Researcher: This site on the sulfur reduction protein DsrE mixes nonpolar side chains with charged ones and exposed backbone. How does a small helical binder cover the greasy parts while satisfying the polar groups?

The target sequence is MTGYLLQHSPQDRNGFESFFESCLAGLSEDPQAWVFLRGDGVYQGLREQTMEDPGFTVPVKGGWNALLARGVKVYINERCARLRGLVPFELFLPEAKMVQVDTLARLSLQSGKVVVF

The starting minibinder is MAFVLSSGSSSRRRRYRRLAGGDRTDEARAKRRFIAALMRLAKKIKRKRKKKDKKGDEEIAELKKQFSVLFSALLEEFGMTSEEWKQFRKFLR

Predicted starting complex, target first:
Amino acid sequence: MTGYLLQHSPQDRNGFESFFESCLAGLSEDPQAWVFLRGDGVYQGLREQTMEDPGFTVPVKGGWNALLARGVKVYINERCARLRGLVPFELFLPEAKMVQVDTLARLSLQSGKVVVF
Amino acid sequence: MAFVLSSGSSSRRRRYRRLAGGDRTDEARAKRRFIAALMRLAKKIKRKRKKKDKKGDEEIAELKKQFSVLFSALLEEFGMTSEEWKQFRKFLR
Repeated sequence: MTGYLLQHSPQDRNGFESFFESCLAGLSEDPQAWVFLRGDGVYQGLREQTMEDPGFTVPVKGGWNALLARGVKVYINERCARLRGLVPFELFLPEAKMVQVDTLARLSLQSGKVVVF
Repeated sequence: MAFVLSSGSSSRRRRYRRLAGGDRTDEARAKRRFIAALMRLAKKIKRKRKKKDKKGDEEIAELKKQFSVLFSALLEEFGMTSEEWKQFRKFLR
């Protein structure tokens, strides 16, 4: 099982696109994957994206839909969202689970690899 | 802070069923579970060091990376008191 930890905002030059390409490539090697959003990475989980990755030709929502269709589990740190004023949590992908950070620790222990963005 | 590490999942669960997500009781439980996970990871690293395996070196490097990532998240999310830090470092030896 491979994990992907997103800690930076979508305004990073290689924000969502870099993660998306890495996750797709990883799924061909190991079909079990999770994505955990914390820190500024929680912005990447918003349903409405007002910032675009200039190097990515598919909208962020389309990218999430593609990963979700492949069975990728998405987790968002609840505390990080609250600290940024991102409430109510319906602002986020409906498929995402809003969790405490101990979920990250549990998922990491169950995984052979964790990639950080 | 050994008692924090040993008290995790054995608490009375019924008492906490009605708590809304994000309250202080849930955060305290999350911190305890997180610290327990870091201790388990540290033990796993120690066991793999004893095997003297070439593949083990790559696995140890990945586990140390995971430890560093989780430790940074712990400090950002919860912080750590000087006393908690001293006990935690003593355990990592």

Modeller: It lays its second and third helices against the site. All structures and binding outcomes here are computed, and none is measured.

Researcher: Take D26N/A73Y/E77P. The binder's Asp26 grazes target Gln100, and Ala73 rests on target Arg38. Glu77 has a salt bridge and backbone hydrogen bond to target Arg79, and touches target Val101.

Modeller: Computed binding goes down, and no reliable pose emerges. Proline could disrupt the helix and tyrosine could crowd the interface, but the edits cannot be separated.

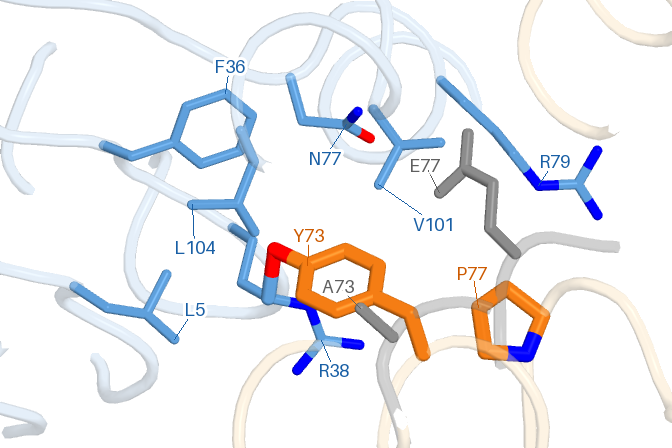
A73Y/E77P near target Arg38, Arg79 and Val101, with old side chains gray, new ones orange and target residues blue. Dashes in these pictures mark polar contacts in a single prediction; the description keeps to bonds found in a majority of the models.

Researcher: What about A30N? The binder's Ala30 sits against target Gln100 and Asp102.

Modeller: That variant is predicted to bind much more weakly, with no trustworthy placement. The gap probably suits a methyl group and leaves little room for an amide.

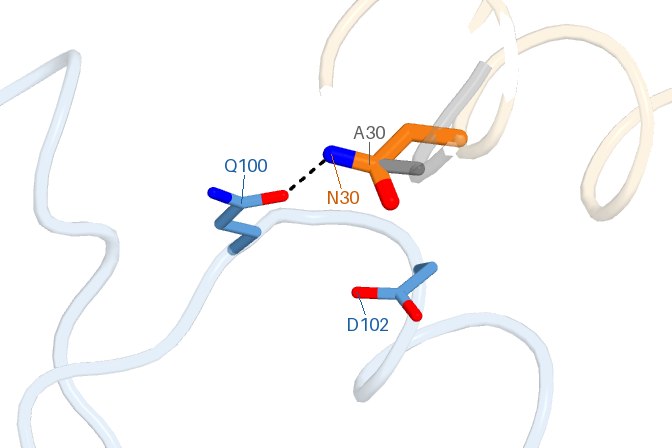
A30N beside target Gln100 and Asp102.

Researcher: E76Y replaces the binder glutamate that forms a salt bridge with target Arg38.

Modeller: Computed binding drops sharply, and the pose is uncertain. A neutral ring cannot balance arginine's charge, which is the likely cost.

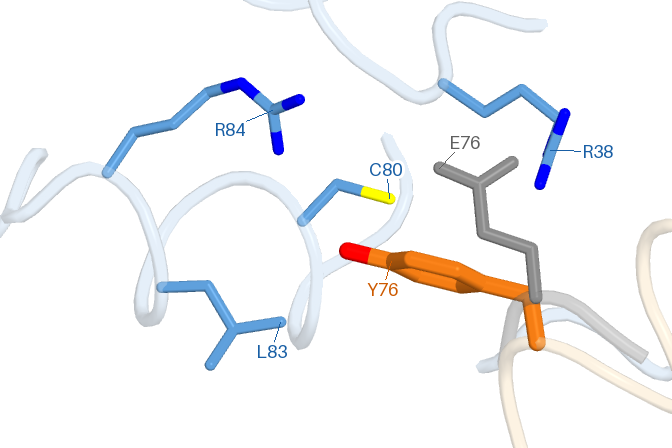
E76Y with target Arg38, Cys80, Leu83 and Arg84.

Researcher: And F34V/A37F/K65M? The binder's Phe34 covers target Val101, Asp102 and Ala105, while Ala37 meets target Ala105 and Leu109. Lys65 hydrogen-bonds to the backbone of target Val114.

Modeller: It is far less likely to bind, by the model, and has no dependable pose. Methionine cannot supply lysine's hydrogen bond, and a ring at 37 may be too bulky, but neither is tested alone.

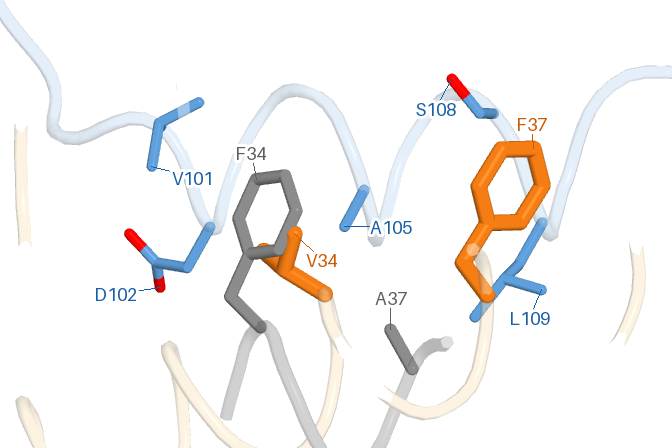
F34V/A37F facing target Val101, Asp102, Ala105 and Leu109.

Researcher: In L70Q, the binder loses a leucine nestled against target Leu104, Ala105 and Ser108.

Modeller: Predicted binding falls steeply, leaving no convincing pose. Burying an amide on this largely nonpolar patch probably strips away water without replacing its hydrogen bonds.

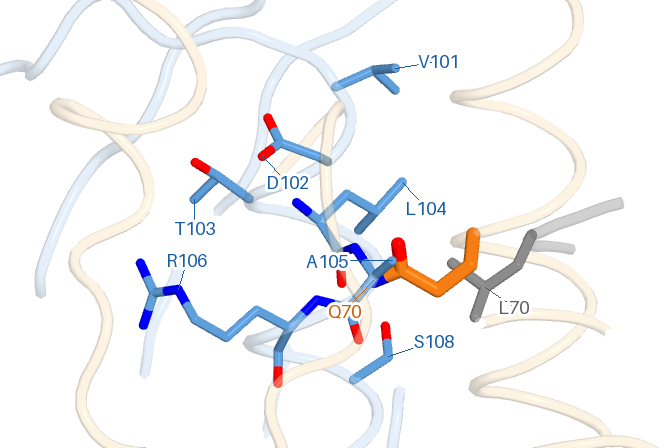
L70Q laid onto the earlier design's pose, near target Leu104, Ala105 and Ser108.

Researcher: How does L70P fare at that same contact?

Modeller: It too is predicted to bind far more weakly, with its position unresolved. Proline has less reach and lacks the backbone NH that a helix uses, so packing and helix shape may both suffer.

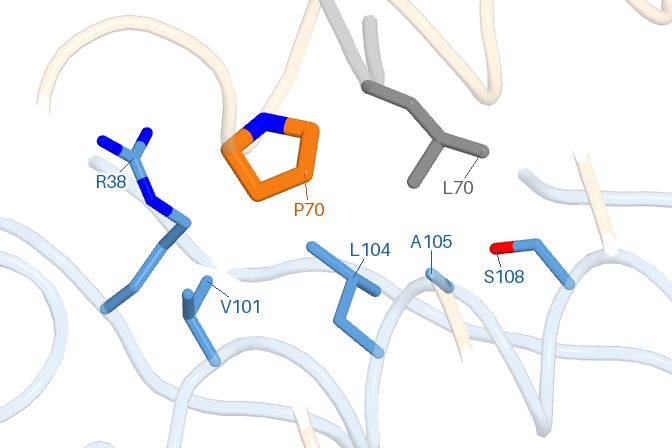
L70P laid onto the earlier design's pose, by target Leu104, Ala105 and Ser108.

Researcher: K65M/Q66L/L70F changes that binder leucine along with Lys65, which bonds to target Val114's backbone, and Gln66, which leans on the same valine.

Modeller: Computed binding goes down a long way, and the model finds no firm placement. Added grease apparently cannot substitute for fit or hydrogen bonding, though the responsible edit is unknown.

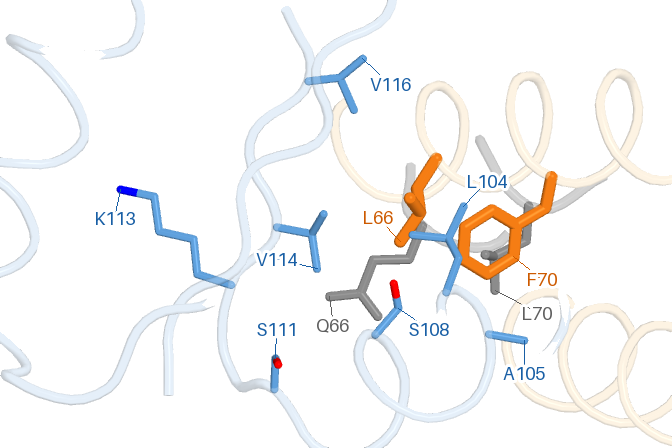
Q66L/L70F near target Leu104, Ala105, Ser108 and Val114.

Researcher: Consider R33N. The binder's Arg33 lies against target Asp102 and forms a salt bridge with it.

Modeller: This variant is predicted to bind more tightly and becomes the current lead. Asn33 keeps the contact and hydrogen-bonds to Asp102. A short amide may serve this nearby carboxylate with less loss of flexibility than a long arginine.

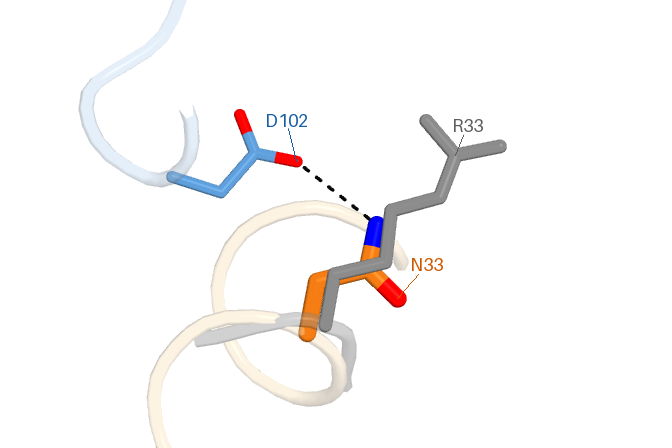
R33N beside target Asp102.

Researcher: On that lead, what does F3R/G22A/E76R do? The binder's loop residues Phe3 and Gly22 make no lasting target contact, while Glu76 pairs with target Arg38.

Modeller: Computed binding goes down. The loop positions still make no regular contact, and Arg76 puts a positive charge near Arg38. Repulsion is the plausible cause, although the loop edits could contribute.

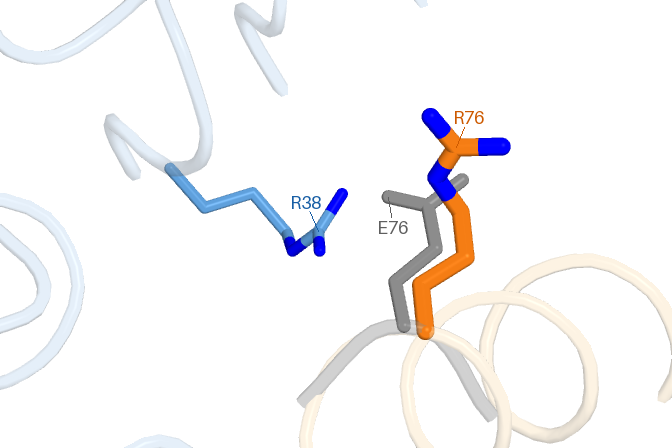
E76R near target Arg38.

Researcher: E76Y/E77L/F78L alters the binder's glutamates paired with target Arg38 and Arg79, plus Phe78, which rests on target Val101.

Modeller: By the model, it is much less likely to bind than the current lead, and no pose is credible. Both arginines lose an acidic partner. E76Y was already costly alone, so the other edits' shares are unclear.

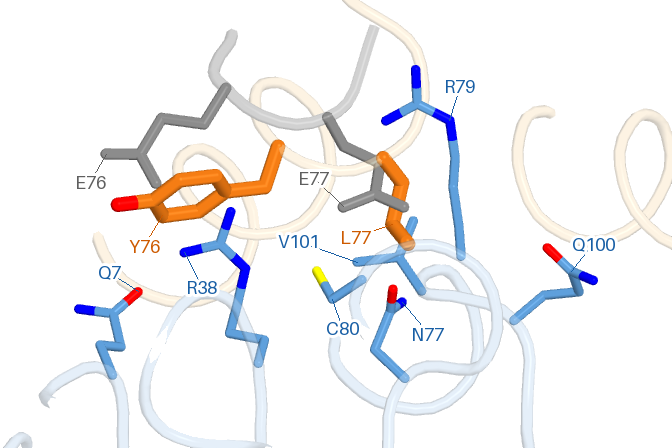
E76Y/E77L laid onto the earlier design's pose, near target Arg38, Arg79 and Val101.

Researcher: What about G22R/E62D/E76D? The binder's Gly22 has no stable target contact, and Glu76 pairs with target Arg38. Glu62 lies along target Lys113 and hydrogen-bonds to target Val114's backbone.

Modeller: Predicted binding is far weaker, without a settled pose. Aspartate keeps the charge but is one carbon shorter, so either acid might fall short of its partner.

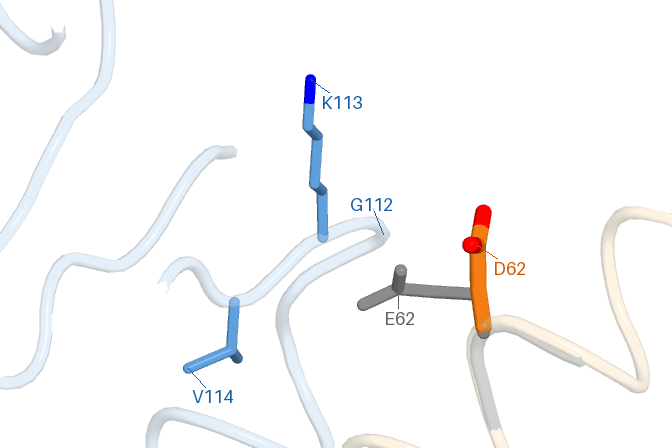
E62D near target Gly112, Lys113 and Val114.

Researcher: And E62D alone, at that contact with target Lys113 and Val114?

Modeller: Computed binding again drops heavily. The binder's Asp62 loses both contacts and only brushes target Gly112. That suggests glutamate's reach matters, since the same charge is not enough.

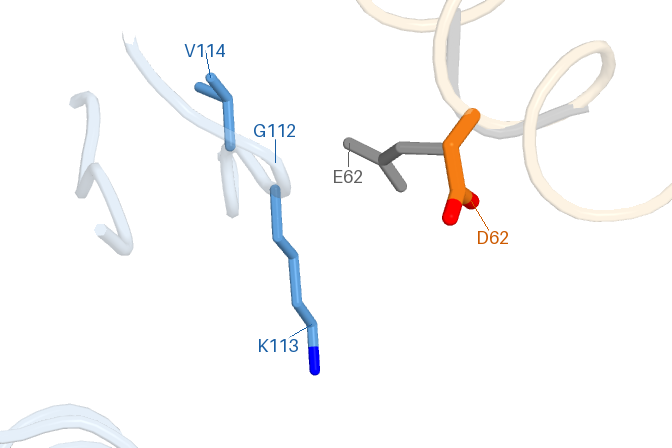
E62D alone, with target Gly112, Lys113 and Val114.

Researcher: E62K puts a long, positive side chain in place of that same binder glutamate.

Modeller: It is predicted to bind more weakly than the current lead, though the loss is smaller than with aspartate. Lys62 just grazes target Gly112, and the binder's Gln66 loses contact with target Val114. Lysine has length but cannot accept a hydrogen bond, so this position seems to need both reach and an acceptor.

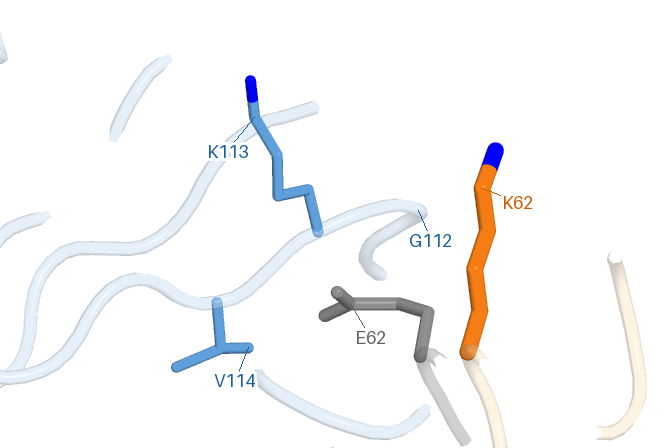
E62K with target Gly112, Lys113 and Val114.

Researcher: F3V changes the binder's loop phenylalanine, which has no consistent contact with the target.

Modeller: Computed binding is essentially unchanged, and the current lead stays. Val3 makes no lasting contact either, as fits a position outside the interface.

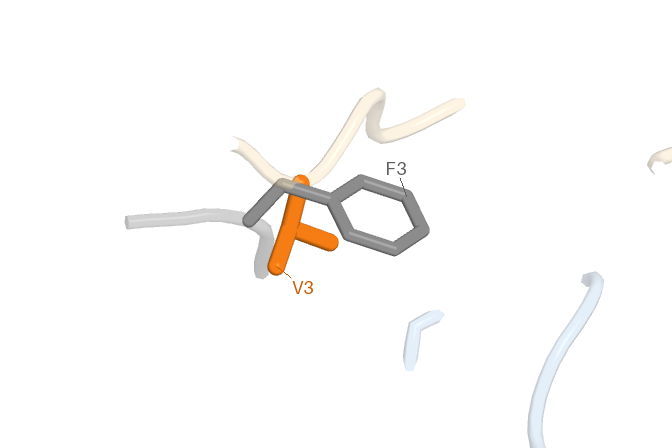
F3V, with the old binder laid onto the new pose and no target residue close enough to draw.

Researcher: How about E77M? The binder's Glu77 has the salt bridge and backbone hydrogen bond to target Arg79, and touches target Val101.

Modeller: The variant is far less likely to bind, by the model, and cannot be placed reliably. Methionine offers similar length without the charge, which suggests that this arginine-rich corner needs the carboxylate.

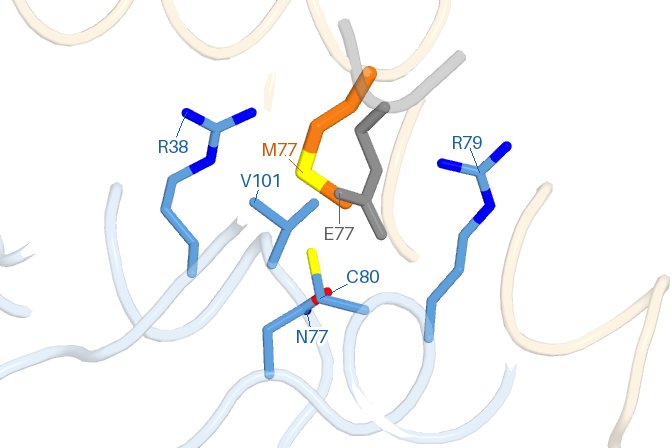
E77M among target Arg38, Asn77, Arg79 and Val101.

Researcher: A37I enlarges the binder alanine that meets target Ala105 and Leu109.

Modeller: Computed binding goes up, and A37I joins R33N in the current lead. Ile37 keeps both contacts and also reaches target Arg106. It probably fills space that alanine left open along the target's helix.

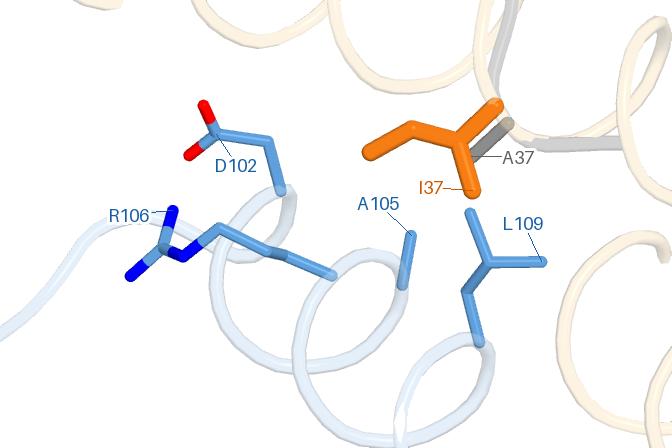
A37I against target Ala105, Arg106 and Leu109.

Researcher: On that background, take F34S/V69I/A73V. The binder's Phe34 covers target Val101, Asp102 and Ala105, Val69 touches target Val116, and Ala73 meets target Arg38.

Modeller: It is predicted to bind more tightly, so all three edits are kept. Ser34 only skims phenylalanine's old partners, while Ile69 adds target Val114 and Val73 adds target Leu104.

The pose also shifts. The binder's Leu74 now meets target Val101, and Phe78 meets target Arg79. Its Leu70 leaves target Leu104 and Ser108, and Glu77 stops packing against Arg79. Losing the ring may let the enlarged side chains settle in, but no single edit can take the credit.

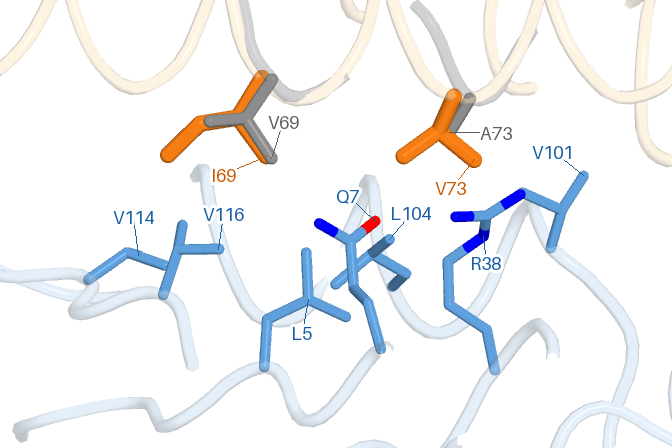
V69I/A73V near target Arg38, Leu104, Val114 and Val116.

Researcher: Which design comes out best overall?

Modeller: The one carrying R33N/F34S/A37I/V69I/A73V. It is predicted to bind far more tightly than the start, with a confidently modelled interface.

Its sequence is MAFVLSSGSSSRRRRYRRLAGGDRTDEARAKRNSIAILMRLAKKIKRKRKKKDKKGDEEIAELKKQFSILFSVLLEEFGMTSEEWKQFRKFLR

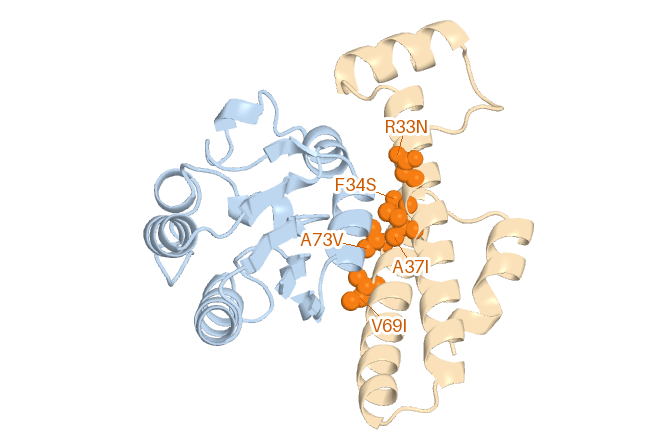
The whole final complex, with the target pale blue, the binder pale orange and side chains that differ from the start as orange spheres.

Researcher: So what does this target want from a binder?

Modeller: The predictions favor a closely fitted aliphatic centre. The binder's Ile37 and Leu70 cover target Ala105, with Ile37 also reaching Leu109. Its Ile69 lies over target Val114 and Val116, and Val73 meets target Leu104, though those two are supported only alongside Ser34. Facing target Asp102, the predictions favor a small alanine at binder position 30 and a hydrogen-bonding asparagine at 33.

Around that centre, they favor glutamates. The binder's Glu62 reaches the backbone of target Val114, as does Lys65. Glu76 and Glu77 both pair with target Arg38 in the final pose, while Glu27, never varied, pairs with target Arg79.

They argue against shortening or reversing the acid at binder position 62, removing the charge at 76 or 77, putting asparagine at 30, or placing glutamine or proline at 70.